Researcher: The target is the CRISPR-associated endoribonuclease Cas2 from an unclassified Candidatus Margulisiibacteriota: MFVIVTFDIVQAPTRREMGRRIYRVAKVMKAFGHRVQKSVFECHLDNPQIETLKMRIMMEINIELGDNVRFYKVCNSCFEKIEVLGMEGVTEDQEVYIF

The starting nanobody, numbered sequentially along its chain, is: EVQLVESGGGLVQAGGSLRLSCAASGSTVSTKNMGWYRQAPGKQRVVVASIFSDGVTVYSNSVKGRFTISRDNAKNTVYLQMNSLKPEDTAVYYCWLAVSPTTSYWGQGTQVTVSS

Predicted structure:
């Protein structure tokens, strides 16, 4: 099953702590899929691996602060139809990337 | 060839204990995501416990406080210590190992039956 995982980590309590949570979530996600945008990963996982990933992500985010993670389950044919405008993939030097 | 062989299942009365073992060959267990899943008759296979590459452990709510997952890198083996067993814990238990995001292996399963 293809799954698109997106995360939205809020700037709280501080920008530095937000950055630490972003780093930790991305580190977990790299073990399960490909980073296609800063906060977007594409994964090819079966249901048991998806449940394991959810349990692991819950340890790194803070729901009380407003962090969230979305799992978009996508059929194979629908995944193959994903269109990209612009460059595919993520700029490698993530620590210098400013929003 | 990656192979996982579970052992330690059996019949036990409610309140009893069992320890499951999962011996791996063809891949090291160190620094890998591994877990125990179970499948009750007519139901889907669900996660019970996982141990992650960094050593962090997680448990389903139904087993938290009763089950303990552990890893012995020297023996290339993962364990599930099951205490305070309940009839609802009756299932086939499967060891699982992820070698990459898209490649995982399952053991053959071991039956655990908890009688009331």
């Amino acid at each position: 099953m293809f799954v698109i995982v997106t995360f939205d980590i809020v700037q709280a309590p501080t920008r530095r702590e937000m950055g630490r949570r972003i780093y930790r979530v991305a580190k977990v996600m790299k073990a399960f899929g490909h980073r296609v945008q800063k906060s977007v990963f594409e994964c090819h996982l079966d249901n048991p691996q998806i449940e394991t990933l959810k349990m692991r992500i819950m340890m790194e985010i803070n729901i009380e602060l407003g962090d969230n993670v979305r799992f978009y389950k996508v059929c194979n044919s629908c995944f193959e139809k994903i269109e990209v405008l612009g460059m595919e993939g993520v700029t490698e030097d993530q620590e210098v990337y400013i929003f | 060839e990656v192979q996982l062989v579970e052992s330690g299942g059996g019949l036990v009365q409610a309140g009893g204990s069992l320890r499951l073992s999962c011996a791996a060959s063809g891949s090291t267990v160190s620094t890998k995501n591994m877990g125990w899943y179970r499948q009750a008759p007519g139901k889907q296979r669900v996660v019970v416990a996982s141990i992650f590459s960094d050593g962090v452990t997680v448990y389903s709510n139904s087993v938290k406080g009763r089950f303990t997952i552990s890893r012995d890198n020297a023996k290339n083996t993962v364990y599930l210590q099951m205490n305070s067993l309940k009839p609802e814990d009756t299932a086939v238990y499967y060891c699982w190992l992820a070698v990459s995001p898209t490649t995982s292996y399952w053991g053959q399963g071991t039956q655990v039956t908890v009688s009331s």

Modeller: All structures and binding outcomes here are computed, and none is measured.

Researcher: What does Y59->F do in the binder's CDR2, where the tyrosine grazes target M55?

Modeller: It is predicted to be tolerated. Phenylalanine grazes M55 too, so the hydroxyl seems dispensable. The starting design remains the incumbent.

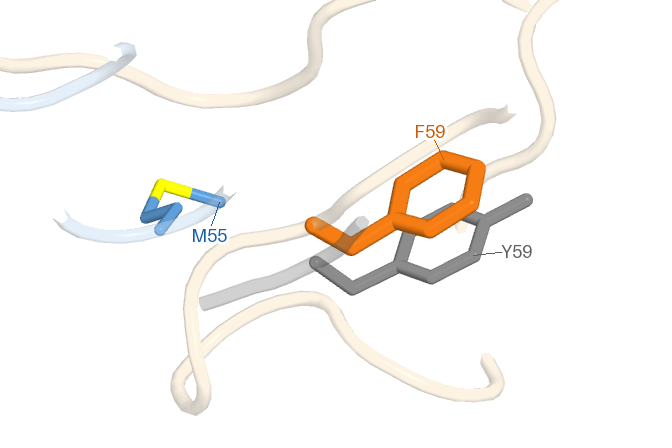
Y59->F beside target M55, with the old side chain gray, the new one orange and target residues blue. Here and below, any dashes link polar atoms that lie close in one sampled model; the text goes by what most predictions agree on, which may be fewer bonds.

Researcher: In CDR3, T102 rests against target H44. What about T102->G?

Modeller: Computed binding goes up, and this becomes the incumbent. Glycine only brushes target F32 and H44, and binder W96 loses contact with target T52. Shedding the side chain may let the loop settle more comfortably.

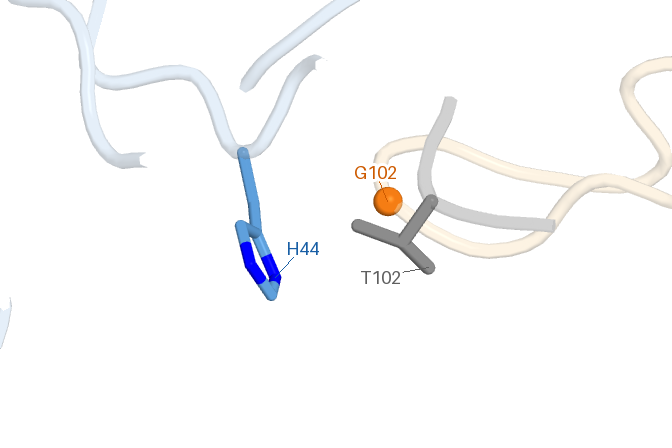
T102->G beside target H44.

Researcher: Next is T31->N + N33->T in CDR1. T31 has no stable contact, while N33 skims target A31 and F32.

Modeller: The pair is predicted to be advantageous and is carried forward. N31 makes no lasting contact, and T33 skims target F32 and T52. The binder shifts, with its S50 hydrogen-bonding to target T52 and its W96 meeting P48 and T52. That reseating may explain the gain, but neither change can take the credit alone.

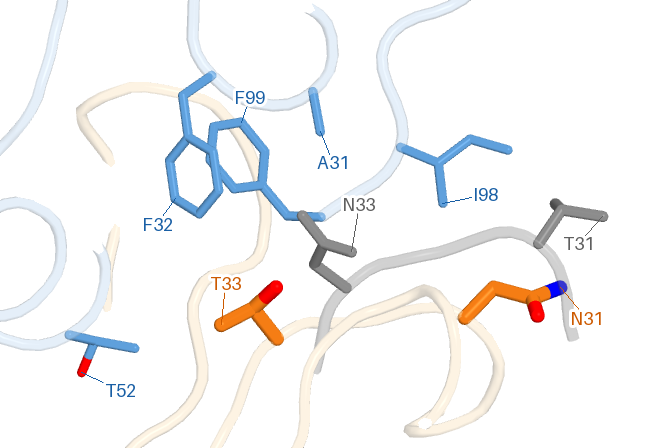
T31->N + N33->T with target A31, F32, T52, I98 and F99.

Researcher: The backbone of binder G102 now hydrogen-bonds to target Q49 and the backbone of H44. How does G102->S fare?

Modeller: It is predicted to bind far more weakly. Serine merely brushes target F32, G33, H34 and E42. The pose moves, costing the hydrogen bonds at 102 and those from binder Y37 to the target's P48 backbone and S50 to T52. Since glycine beats both serine and threonine, a side chain here probably obstructs the backbone's close approach.

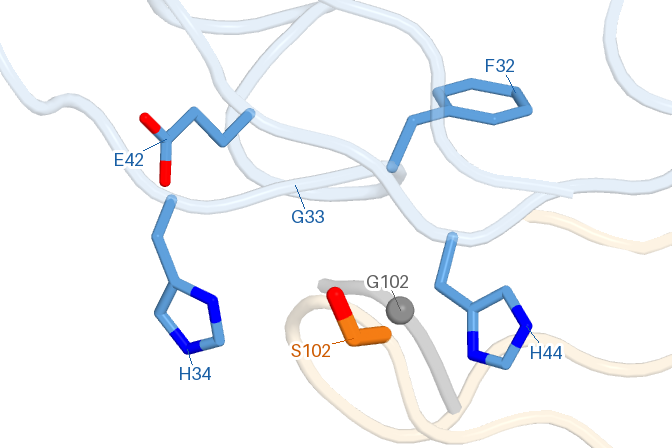
G102->S with target F32, G33, H34, E42 and H44, the old binder overlaid on the new pose.

Researcher: And S53->D in CDR2, where serine has no consistent contact?

Modeller: Computed binding goes down, so we keep serine. Aspartate comes near target K27 without forming a salt bridge, and binder S104 loses a backbone hydrogen bond to target D46. The local contacts don't explain the decline.

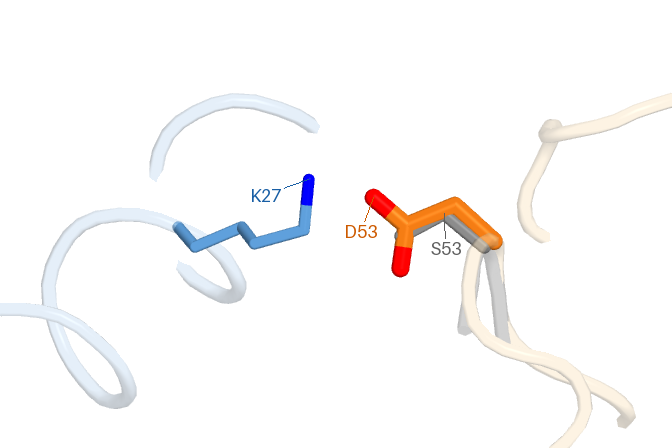
S53->D near target K27, the old binder overlaid on the new pose.

Researcher: Binder F52, also in CDR2, lies against target F32, T52 and R56. What happens with F52->Y?

Modeller: The change is predicted to be severely damaging. Tyrosine keeps those contacts and adds hydrogen bonds to the backbone of target T52 and R56. However, binder S50 and S104 lose hydrogen bonds, and binder V58 leaves target R56. The site seems to fit phenylalanine closely, so accommodating a hydroxyl may disturb the rest.

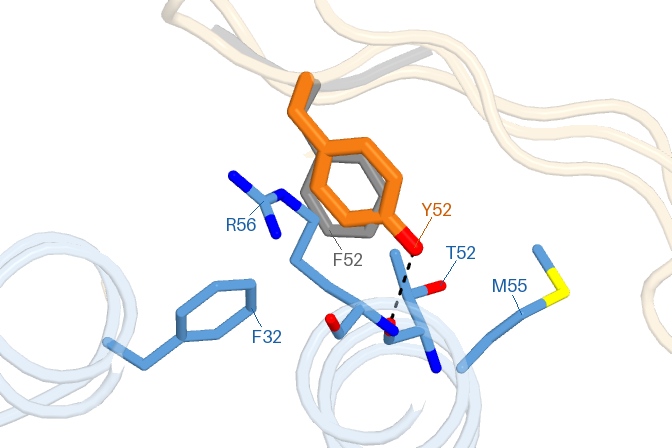
F52->Y with target F32, T52, M55 and R56.

Researcher: What about N31->Y in the binder, where asparagine holds no steady contact?

Modeller: Computed binding is essentially unchanged, and the incumbent stays. Tyrosine finds no lasting partner either, suggesting this position lies outside the working interface.

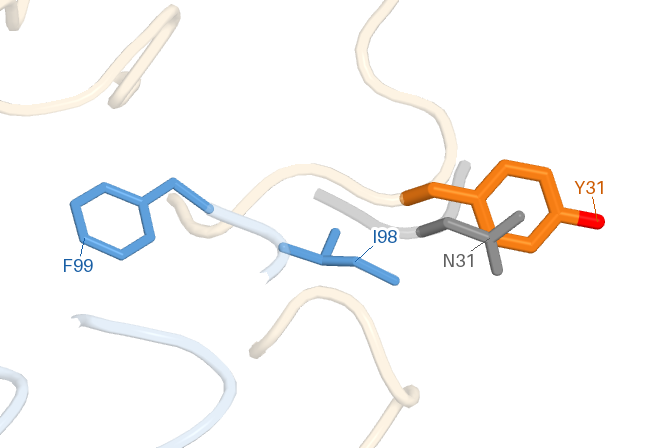
N31->Y with target I98 and F99.

Researcher: Consider S50->N + T103->S. In CDR2, S50 touches and hydrogen-bonds to target T52, and in CDR3 the T103 backbone bonds to target Q49.

Modeller: This design is predicted to bind much worse. N50 retains the T52 contacts, but S103 disengages and binder S104 loses its hydrogen bonds to target D46 and Q49. CDR3 may be loosening, though either change could be responsible.

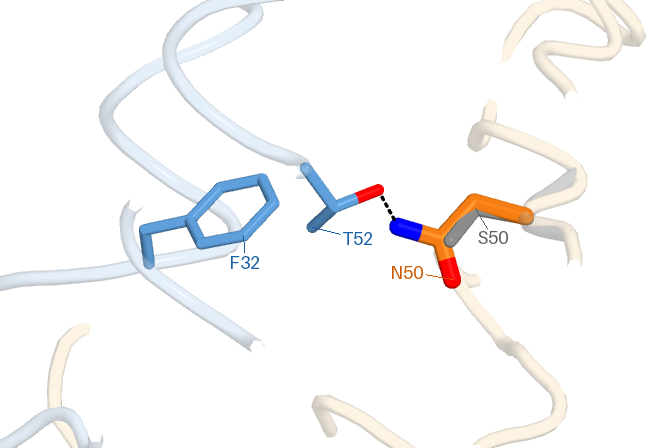
S50->N with target F32 and T52, the old binder overlaid on the new pose.

Researcher: Binder V56 in CDR2 sits against target R56 and M59. How about V56->Q?

Modeller: It is predicted to bind more weakly, so valine stays. Glutamine keeps R56 but loses M59. A polar amide is probably a poorer partner for methionine than a compact hydrophobic group.

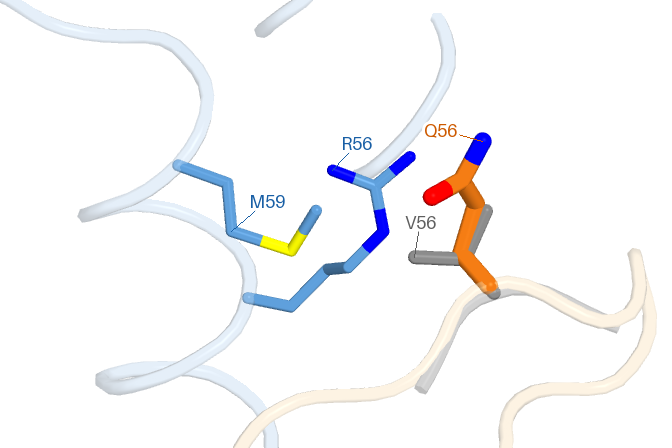
V56->Q with target R56 and M59.

Researcher: What does A98->L do in CDR3, where alanine contacts target Q49?

Modeller: It is predicted to bind more tightly and becomes the incumbent. Leucine packs against target F32, and in the shifted pose binder W96 and P101 join it, with P101 also meeting target A31. This hydrophobic cluster apparently outweighs losing the bond from binder Y37 to the P48 backbone and the contacts of binder V58 with target R56 and M59.

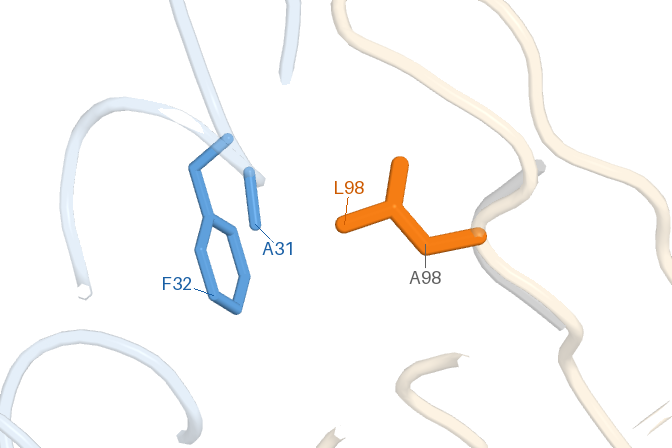
A98->L with target A31 and F32, the old binder overlaid on the new pose.

Researcher: With that leucine against target F32, what about L98->V?

Modeller: Computed binding goes down sharply. Valine only grazes target A31, binder P101 comes off F32, and binder S50 loses its bond to target T52. Like alanine, valine seems too short to reach the ring, so leucine stays.

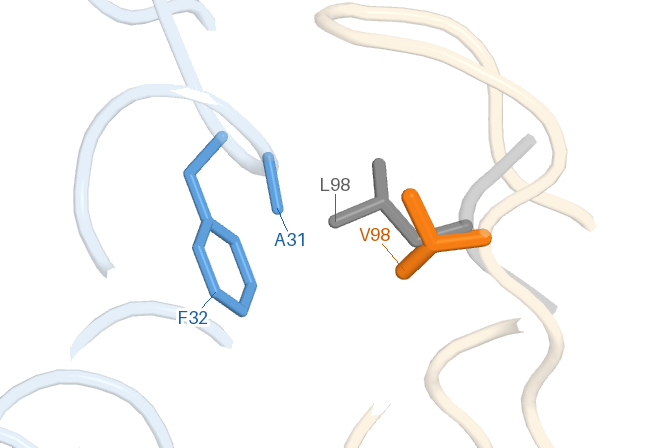
L98->V with target A31 and F32.

Researcher: Take S50->D + F52->Y. Binder S50 bonds to target T52, and binder F52 contacts target F32, T52 and R56.

Modeller: Together they are predicted to be very damaging. No reliable binding arrangement emerges, so there are no contacts to interpret. Tyrosine was already unfavorable alone, and the aspartate's share is unknown.

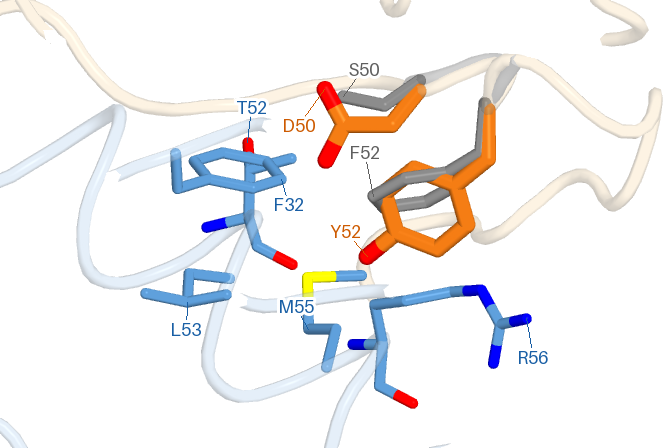
S50->D + F52->Y overlaid on the earlier pose, with target F32, T52, L53, M55 and R56.

Researcher: And F52->I + Y59->E? These replace the binder's ring on target F32, T52 and R56, and its light touch on M55.

Modeller: The design is predicted to bind far worse, and its placement is uncertain. Isoleucine may cover the site less well than a flat ring, but the new charge could also matter.

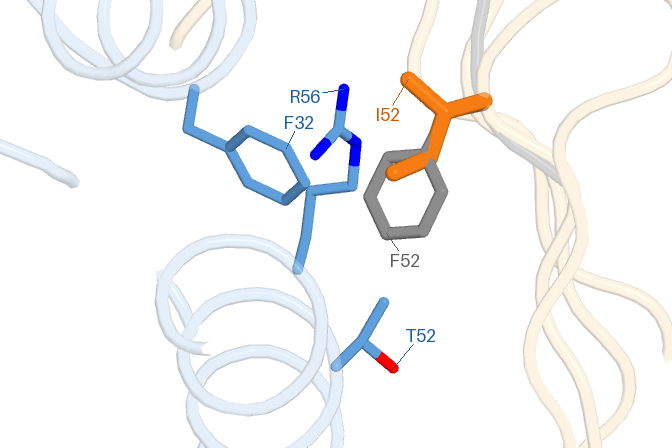
F52->I overlaid on the earlier pose, with target F32, T52 and R56.

Researcher: In CDR3, S100 just brushes target A31. What does S100->A do?

Modeller: It is predicted to be tolerated, leaving the incumbent in place. Alanine makes the same faint contact, so the hydroxyl appears to contribute little.

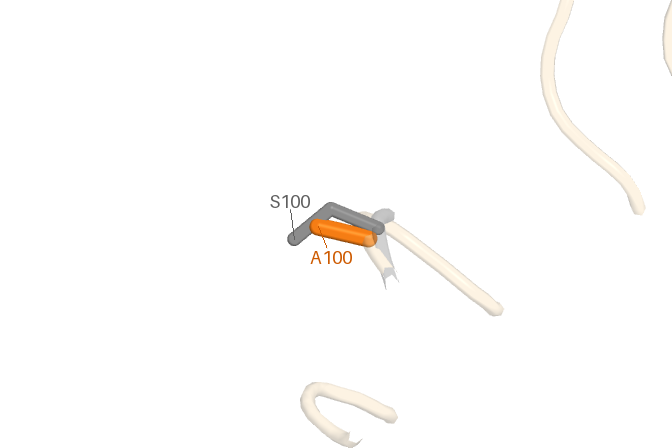
S100->A, with no target residue close enough to draw.

Researcher: How about W96->T in CDR3, where tryptophan lies against target F32 and Q49?

Modeller: Computed binding goes down steeply. Threonine makes no stable contact, and binder P101 leaves target A31. Binder R45 gains contact with target P48 and S104 bonds to Q49, but these evidently cannot replace the broad indole surface.

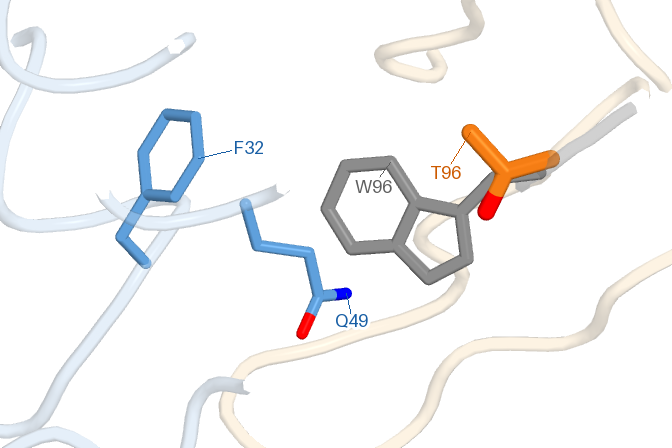
W96->T with target F32 and Q49.

Researcher: Next is F52->L + S104->A. Binder F52 contacts target F32, T52 and R56, while S104 in CDR3 skims target Q49.

Modeller: The pair is predicted to bind much more weakly, with no dependable pose. Losing the ring is a plausible cause, consistent with the other designs that replace it, although the two changes are not separated.

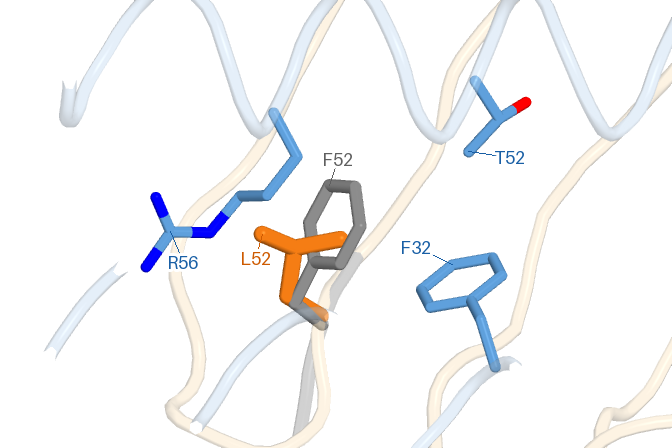
F52->L overlaid on the earlier pose, with target F32, T52 and R56.

Researcher: Which design is best overall?

Modeller: The incumbent carrying T31->N + N33->T + A98->L + T102->G is predicted to bind far better than the start, with a confidently modelled interface: EVQLVESGGGLVQAGGSLRLSCAASGSTVSNKTMGWYRQAPGKQRVVVASIFSDGVTVYSNSVKGRFTISRDNAKNTVYLQMNSLKPEDTAVYYCWLLVSPGTSYWGQGTQVTVSS

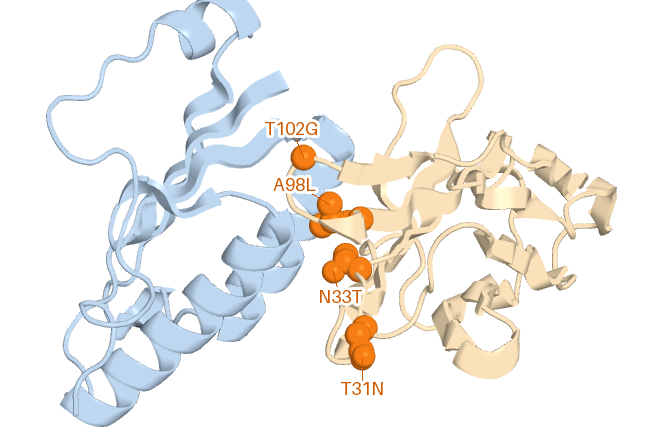
The final complex, with the target pale blue, the binder pale orange and the changed side chains as orange spheres.

Researcher: What does this target want from a binder?

Modeller: The predictions favor hydrophobic cover for the target's helical F32, supplied by phenylalanine at binder 52, tryptophan at 96, leucine at 98 and proline at 101. They also favor glycine at 102 and valine at 56, the latter against target R56 and M59, while binder V58 covers target M55.

Polar contacts complete the modelled site. Binder Y37 and S50 hydrogen-bond to target T52, and binder D54 forms a salt bridge with target R56, though no design isolates their value. Binder positions 31, 59 and 100 accept the single changes tried.

The predictions argue against shorter side chains at binder 96 or 98, serine or threonine at 102, aspartate at 53 and glutamine at 56. They also argue against replacing binder F52, even with a tyrosine that adds hydrogen bonds.